User: The target is a zinc ribbon domain-containing protein from Methanomassiliicoccus sp.

Target sequence: MISVKVCRKCDKQYPSNIMFCPDCGSLIMKIKEPEPEPRPKAVKVKRAPMVAPTIREEPRPRPPKVRTEHTRDDFFRALAENSIPQEDLETIRELMAWSEGLACSVSFGDSVTDYGRMVFRPAVRLGEREVSLFCVGTNGGIDIHFKDWVDLPPFDSREKRMEMLSMLNRIKGVKIPEARIIERPPMPVRALRDKDGLDRFVGTYRWFLEMAGGQCGSSA

Starting minibinder: MSDEELDYYDWASEMERQNIYDFIKFYVEEEGGTVEQLEQFEKEKPELFQNLFGESAEEYRKLKKLYQ

Computed backbone of the complex, before any changes:
Amino acid sequence: MISVKVCRKCDKQYPSNIMFCPDCGSLIMKIKEPEPEPRPKAVKVKRAPMVAPTIREEPRPRPPKVRTEHTRDDFFRALAENSIPQEDLETIRELMAWSEGLACSVSFGDSVTDYGRMVFRPAVRLGEREVSLFCVGTNGGIDIHFKDWVDLPPFDSREKRMEMLSMLNRIKGVKIPEARIIERPPMPVRALRDKDGLDRFVGTYRWFLEMAGGQCGSSA
Amino acid sequence: MSDEELDYYDWASEMERQNIYDFIKFYVEEEGGTVEQLEQFEKEKPELFQNLFGESAEEYRKLKKLYQ
């Protein structure tokens, strides 16, 4: 009757009525057990509610080596399945290539930081911290990770996040509300199809890195 | 309000709707959660709920009903 969940980050067990770890805020996962599928029964409705289409491969037993939850190929397959316009796909490829040139790590989604979404999420190293910049979803949105920087000088300052917002909102088609600079607000990939928009986005993030890197200590 | 601002709001609302649906689907279909647990989450952790869904709470409630 009572099932338990575990926080994969803290390795603590919690009652099944908790969704987020009280200690770290991560999504709490059910302990992996063979779950009985909802039984197909002799019911009048012979199909729809018991068949949940599987969009991706099912989870597999963990191998002995480090595994990633999603791959680059999975991300692009999902973009194609979502019928992302070719112009946006080309823009995503340019953005990925640019950001991978500075990233120390790239993720295509995990349950801790992306809540099960398939994304492209570059992170950079600033001092001893690994700092998430943005993520590109498979629906054509780019989330700006203001929330992740509220403890990252100088972007722990509302004023500094407002400066970045002002730069982003100069891009045609981007009108992120001021109230969202404590969240991960979206902006459309299509706004970066234009070279001026892409150049402004890249320039904004270069400014971000210069501001945040200049105030984070560097390792010797 | 300009046409550009309306276009952004319409687009952003649709993106938020899709993200909320993907989260509910992930929670129910992959993690084995229940809609009742999602209903309790909103009541017990309103600040965390706000952080996850922001101003899209009404759309969350609509999409959650699709799983009942």

Advisor: Every structure and binding effect here is computed, and none is measured.

User: Evaluate the effect of p.Tyr8Ala with p.Leu52Tyr on the binder's affinity.

Advisor: Predicted affinity drops sharply. In the starting design, Tyr8 on helix 1 rests against target Lys175, Ile176 and Pro188 and hydrogen-bonds to the backbone of Pro186. Leu52 on helix 3 meets target Phe20 and Tyr115. The new design cannot be placed reliably on the target. Alanine supplies neither a ring nor a hydroxyl, a plausible cause, but the bulkier residue at 52 could also contribute.

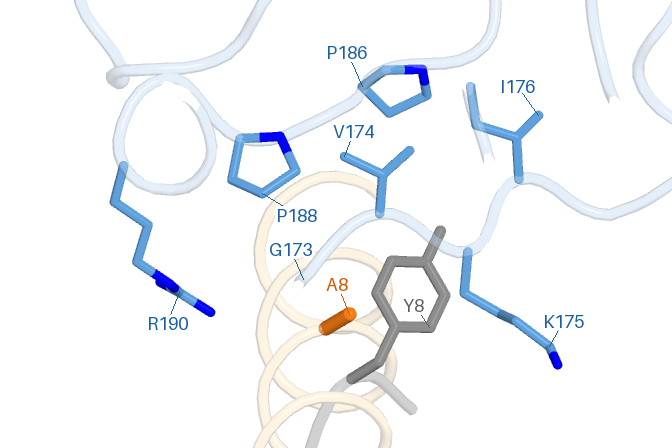
Close-up of p.Tyr8Ala near target Lys175, Ile176, Pro186 and Pro188, with the old side chain gray, the new one orange and target residues blue. Throughout, dashed lines are the polar contacts of just the one model drawn; a bond that most other predictions lack is treated as absent in the text.

User: Is binding worse or better with p.Asp7Glu?

Advisor: Neither; predicted binding is about the same. Binder Asp7 only grazes target Arg190, and the longer glutamate finds no lasting partner, so this position seems to contribute little. The starting design remains the incumbent.

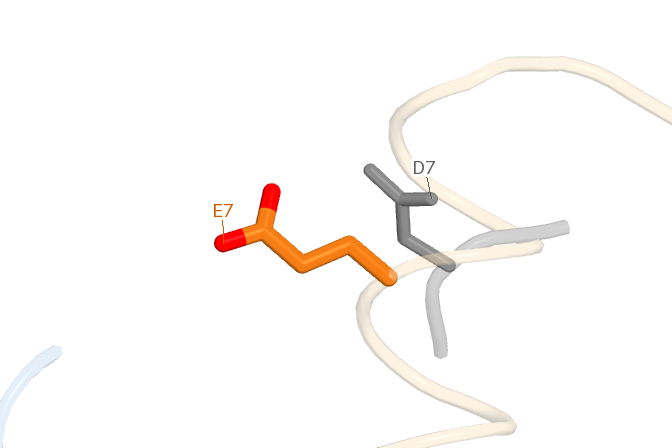
Close-up of p.Asp7Glu, with no target residue near enough to draw.

User: Is p.Gln37Glu with p.Asn51Lys an upgrade?

Advisor: No, more of a predicted sidegrade. Gln37 on helix 2 hydrogen-bonds to the backbone of target Ser16, and glutamate loses that link. Lys51, like the asparagine before it, only brushes target Lys147. The binder moves a little, and its Glu4 loses a hydrogen bond to the backbone of target Gly173. These bonds appear dispensable here.

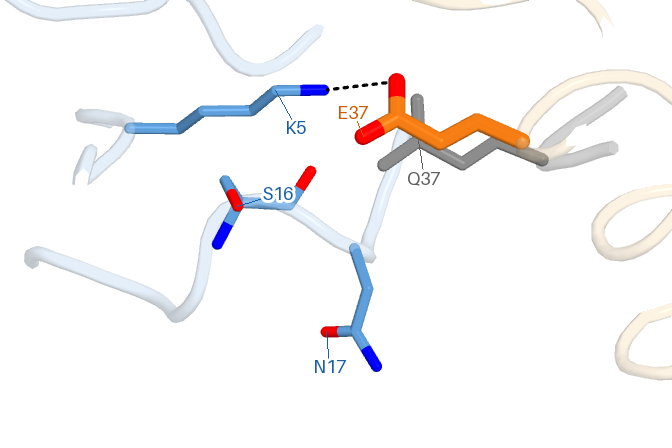
Close-up of p.Gln37Glu near target Lys5, Ser16 and Asn17.

User: What does p.Phe41Gln do to affinity?

Advisor: It has no discernible predicted effect. Phe41 on helix 2 lies against target Met19 and Phe20, while glutamine stays clear of the target. As the binder resettles, its Phe23 loses target Met19, but its Gln18, Tyr21 and Leu63 reach target Met19, Leu27 and Phe20, respectively. That replacement packing may offset the missing ring.

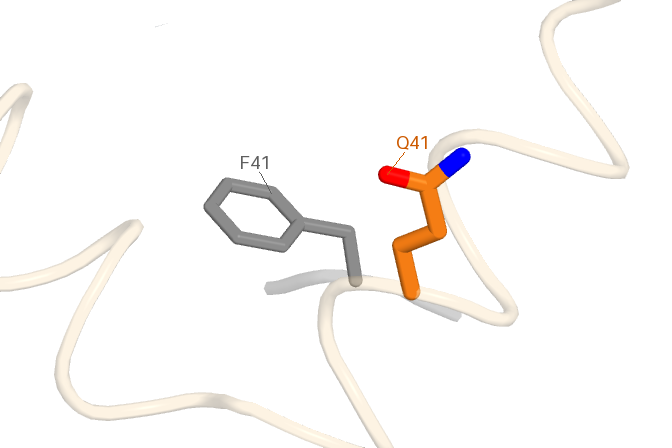
Close-up of p.Phe41Gln, with the old binder laid onto the new pose and no target residue near enough to draw.

User: Is binding worse or better with p.Asp7Ala and p.Tyr8Ala together?

Advisor: Worse, by prediction, and no dependable binding arrangement emerges. Binder Asp7 has just a marginal contact with target Arg190, whereas Tyr8 both packs and hydrogen-bonds along the stretch from target Lys175 to Pro188. Losing the tyrosine is the likelier cause, though it is not tested alone.

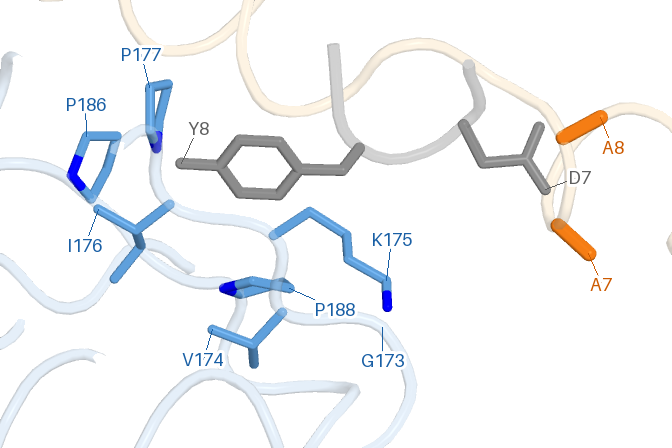
Close-up of p.Asp7Ala and p.Tyr8Ala laid onto the earlier pose, near target Lys175, Ile176, Pro186 and Pro188.

User: Is p.Leu48Tyr an upgrade?

Advisor: No, it is predicted to be a sidegrade. Either side chain at this helix 3 position touches target Phe20, so the ring adds no new partner. With a small movement, binder Tyr9 and Asn19 reach target Pro177 and Arg117, while binder Gln37 loses its hydrogen bond. The starting design is still the incumbent.

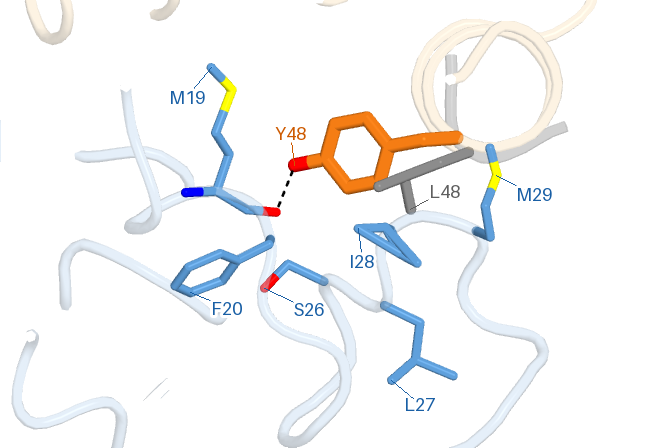
Close-up of p.Leu48Tyr near target Met19, Phe20 and Leu27, with the old binder laid onto the new pose.

User: Evaluate the effect of p.Met15Tyr with p.Gly54Ala.

Advisor: Predicted affinity increases, and this design becomes the incumbent. Met15 on helix 1 touches only target Asn139. Tyrosine keeps that contact, extends to target Gly141 and Pro186, and hydrogen-bonds to Arg117 and Asp143. A ring tipped with a hydroxyl seems well suited to this mix of packing surface and charged groups. The binder also adjusts, with its Asp22 gaining a hydrogen bond to target Asn139 as its Gln18 loses one.

Position 54 stays off the target, so Tyr15 is the likelier contributor, although alanine could help by steadying helix 3.

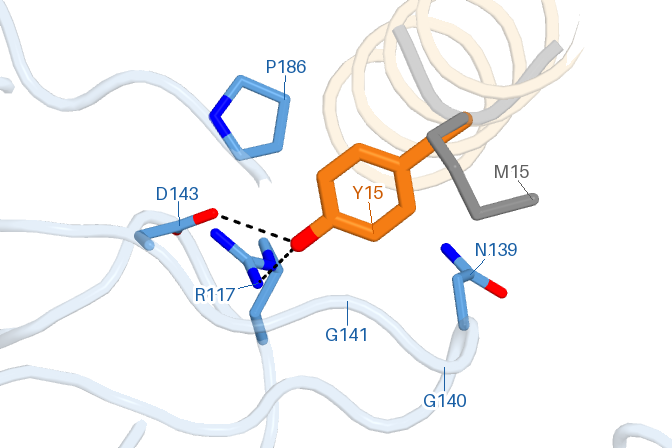
Close-up of p.Met15Tyr near target Arg117, Asn139, Gly141, Asp143 and Pro186.

User: Is binding worse or better with p.Trp11Ile, p.Tyr15Glu and p.Leu48Met?

Advisor: Much worse in the prediction, with no trustworthy placement. The incumbent's Trp11 spans target Gly141, Pro186, Met187, Pro188 and Arg190, a surface that isoleucine is probably too small to cover. Glu15 gives up the tyrosine ring and could bring negative charge near target Asp143. Binder Leu48 has no persistent contact in the incumbent. Suspicion falls on the lost aromatics, but their effects cannot be separated.

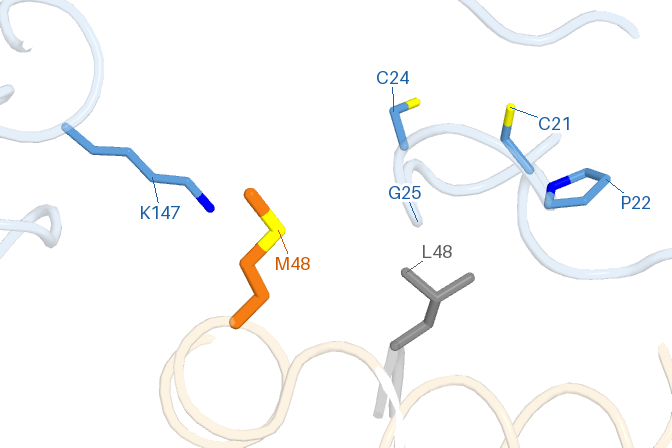
Close-up of p.Leu48Met laid onto the earlier pose, near target Pro22, Cys24 and Lys147.

User: Is the combination of p.Tyr8Trp, p.Phe41Val and p.Leu52Val an upgrade?

Advisor: No, a steep predicted downgrade, and the binder's position becomes uncertain. Tryptophan is larger than binder Tyr8 and lacks its hydroxyl, so it may not preserve the hydrogen bond to target Pro186. The valines shorten side chains that touch target Phe20 and Tyr115, respectively. Any of these changes could contribute.

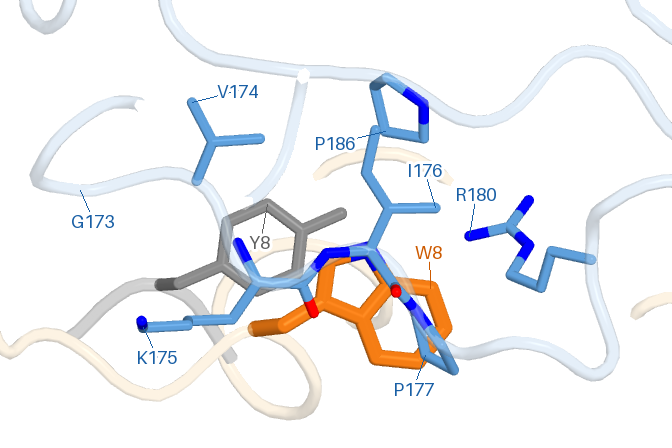
Close-up of p.Tyr8Trp laid onto the earlier pose, near target Lys175, Ile176, Pro177 and Pro186.

User: How do p.Phe26Arg, p.Gln37Glu and p.Phe41Glu affect affinity?

Advisor: Together they leave predicted affinity about level. Phe26 on helix 1 touches target Ser111, Tyr115 and Gly116; arginine keeps only Gly116 and hydrogen-bonds to its backbone. Glu41 trades packing against target Phe20 for a salt bridge with Lys65, and Glu37 loses a faint contact with target Met19. Binder Gln18 and Asp22 also let go of target Asn139. Gains and losses may cancel, and the incumbent stays.

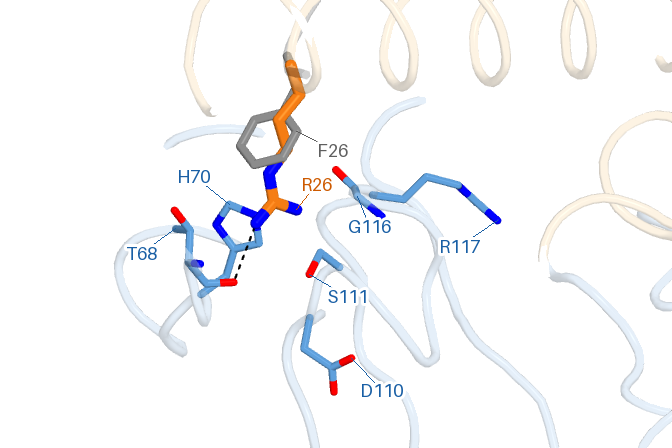
Close-up of p.Phe26Arg near target Ser111, Gly116 and Arg117, with the old binder laid onto the new pose.

User: Is binding worse or better with p.Phe26Lys alone?

Advisor: Far better, as predicted, making this the new incumbent. Lysine retains target Gly116 but gives up Ser111 and Tyr115, and the binder adopts a different pose. The local contacts do not explain the gain. It may come from the new arrangement as a whole, which a flexible, charged side chain could suit better than a ring.

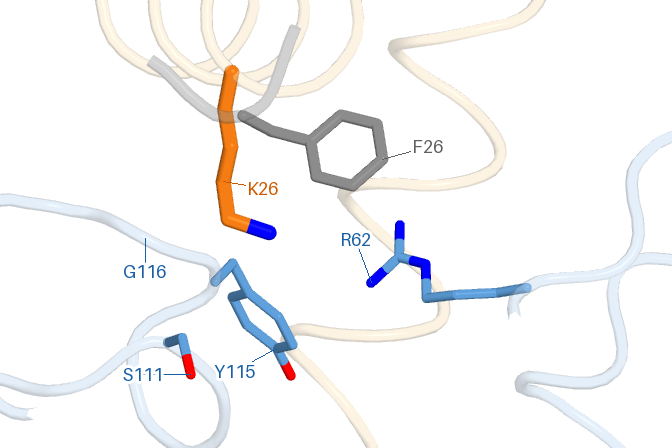
Close-up of p.Phe26Lys near target Ser111, Tyr115 and Gly116, with the old binder laid onto the new pose.

User: Is p.Gln37Ala an upgrade?

Advisor: No, a large predicted downgrade. Binder Gln37 only skims target Met19 and Phe20, alanine makes no lasting contact, and the binder docks differently. Such light contacts do not account for the loss. Designs with glutamate here hold level in earlier poses, so side-chain length or the current pose may matter.

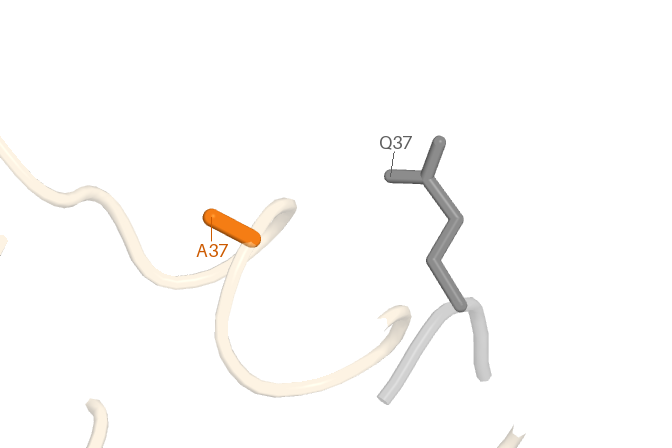
Close-up of p.Gln37Ala, with the old binder laid onto the new pose and no target residue near enough to draw.

User: Evaluate the effect of p.Trp11Phe.

Advisor: Predicted affinity falls steeply. Phenylalanine keeps target Gly141, Pro186, Met187 and Pro188 but loses Arg190. The binder slips, separating its Tyr8 from target Pro188, its Tyr27 from Arg62 and its Gln68 from Lys147. This single mutation suggests that aromatic character is not enough, and that tryptophan's larger ring system helps seat the binder.

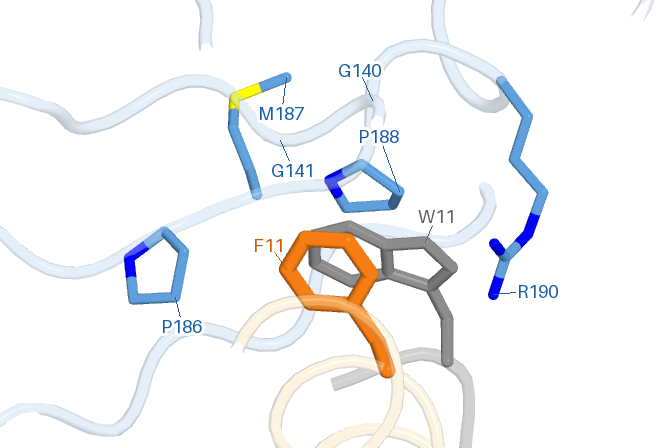
Close-up of p.Trp11Phe near target Gly141, Pro186, Met187, Pro188 and Arg190.

User: Is binding worse or better with p.Gln18Glu, p.Lys26Arg and p.Phe53Tyr?

Advisor: Better in the model, and all three carry forward into the new incumbent. Arg26 stays against target Gly116 and adds a salt bridge to Glu81, which binder Lys25 now also pairs with. Glu18 still touches target Asn139 and adds a backbone hydrogen bond to it. Position 53 remains away from the target. Binder Tyr8 also reaches target Pro177, and Tyr15 regains its hydrogen bond to Asp143.

Charge pairing at target Glu81 is a plausible benefit, but no mutation is isolated. The earlier Arg26 design lacks this bridge and only holds level, so context seems to matter.

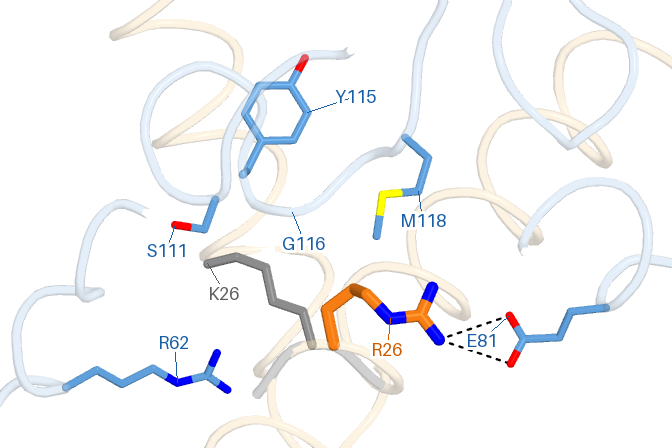
Close-up of p.Lys26Arg near target Glu81, Tyr115 and Gly116.

User: Is p.Val28Ile an upgrade?

Advisor: No, a major predicted downgrade. Val28 on helix 1 sits against target Phe20. Isoleucine loses that contact, and the binder takes up another orientation. Both residues are hydrophobic and branched, so the spot may simply lack room for an extra carbon.

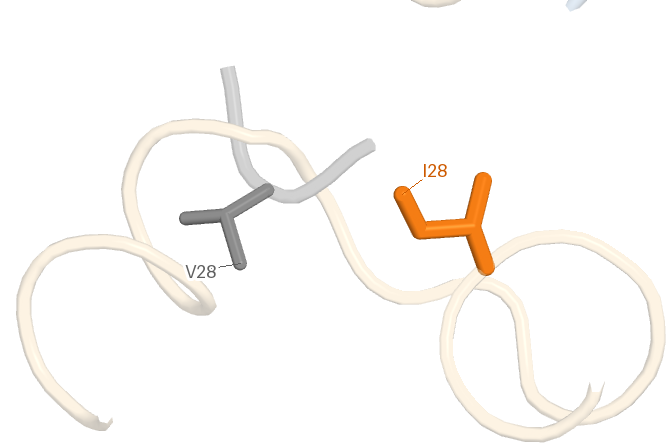
Close-up of p.Val28Ile, with the old binder laid onto the new pose and no target residue near enough to draw.

User: What does p.Leu38Gln do to affinity?

Advisor: Predicted affinity decreases greatly. Leu38 on helix 2 also leans on target Phe20, whereas glutamine makes no sustained contact and the binder sits differently. A polar amide is probably a poor substitute for leucine beside that nonpolar ring.

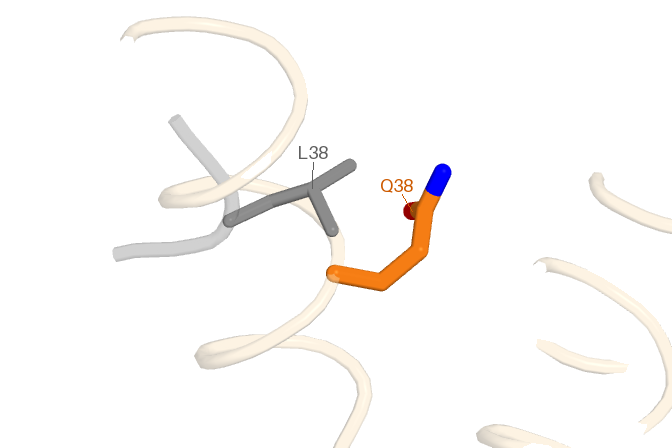
Close-up of p.Leu38Gln, with the old binder laid onto the new pose and no target residue near enough to draw.

User: Which design is best overall, and what does this target want?

Advisor: The best is the incumbent carrying p.Met15Tyr, p.Gln18Glu, p.Phe26Arg, p.Phe53Tyr and p.Gly54Ala. It has a confidently modelled interface and is predicted to bind far better than the starting design.

Its sequence is: MSDEELDYYDWASEYERENIYDFIKRYVEEEGGTVEQLEQFEKEKPELFQNLYAESAEEYRKLKKLYQ

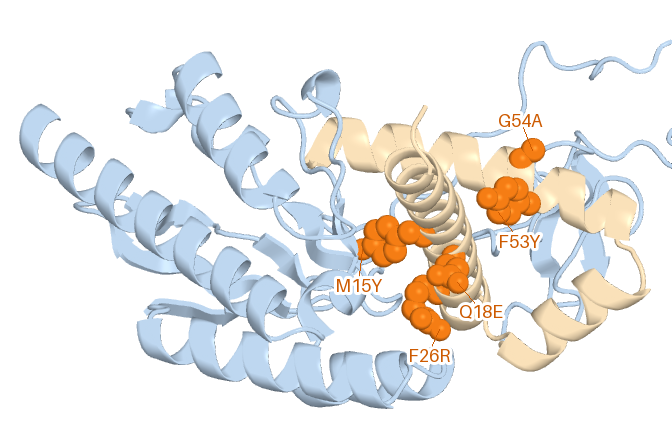
The final complex, with the target pale blue, the binder pale orange and side chains that differ from the start as orange spheres.

The predictions favor an aromatic face on binder helix 1, set against the target surface around Pro186. Trp11 has the most direct support. Tyr8 and Tyr15 each combine packing with hydrogen bonding, though their evidence comes from combined mutations.

Further along, they favor polar binder residues at 18, 19 and 22 beside target Asn139, and a long, positive side chain at 26, which as arginine joins Lys25 at target Glu81. Around target Phe20, they favor a close nonpolar fit from binder Val28 and Leu38. Helix 3 adds salt bridges from Glu55 to target Arg8, Lys9 and Arg62, although no mutation probes them.

Binder positions 7, 41, 48 and 51 accept some substitutions in the earlier poses, but that tolerance may not transfer to the final one. The predictions argue against shrinking Trp11, replacing Tyr8, enlarging Val28, making Leu38 polar or trimming Gln37 to alanine.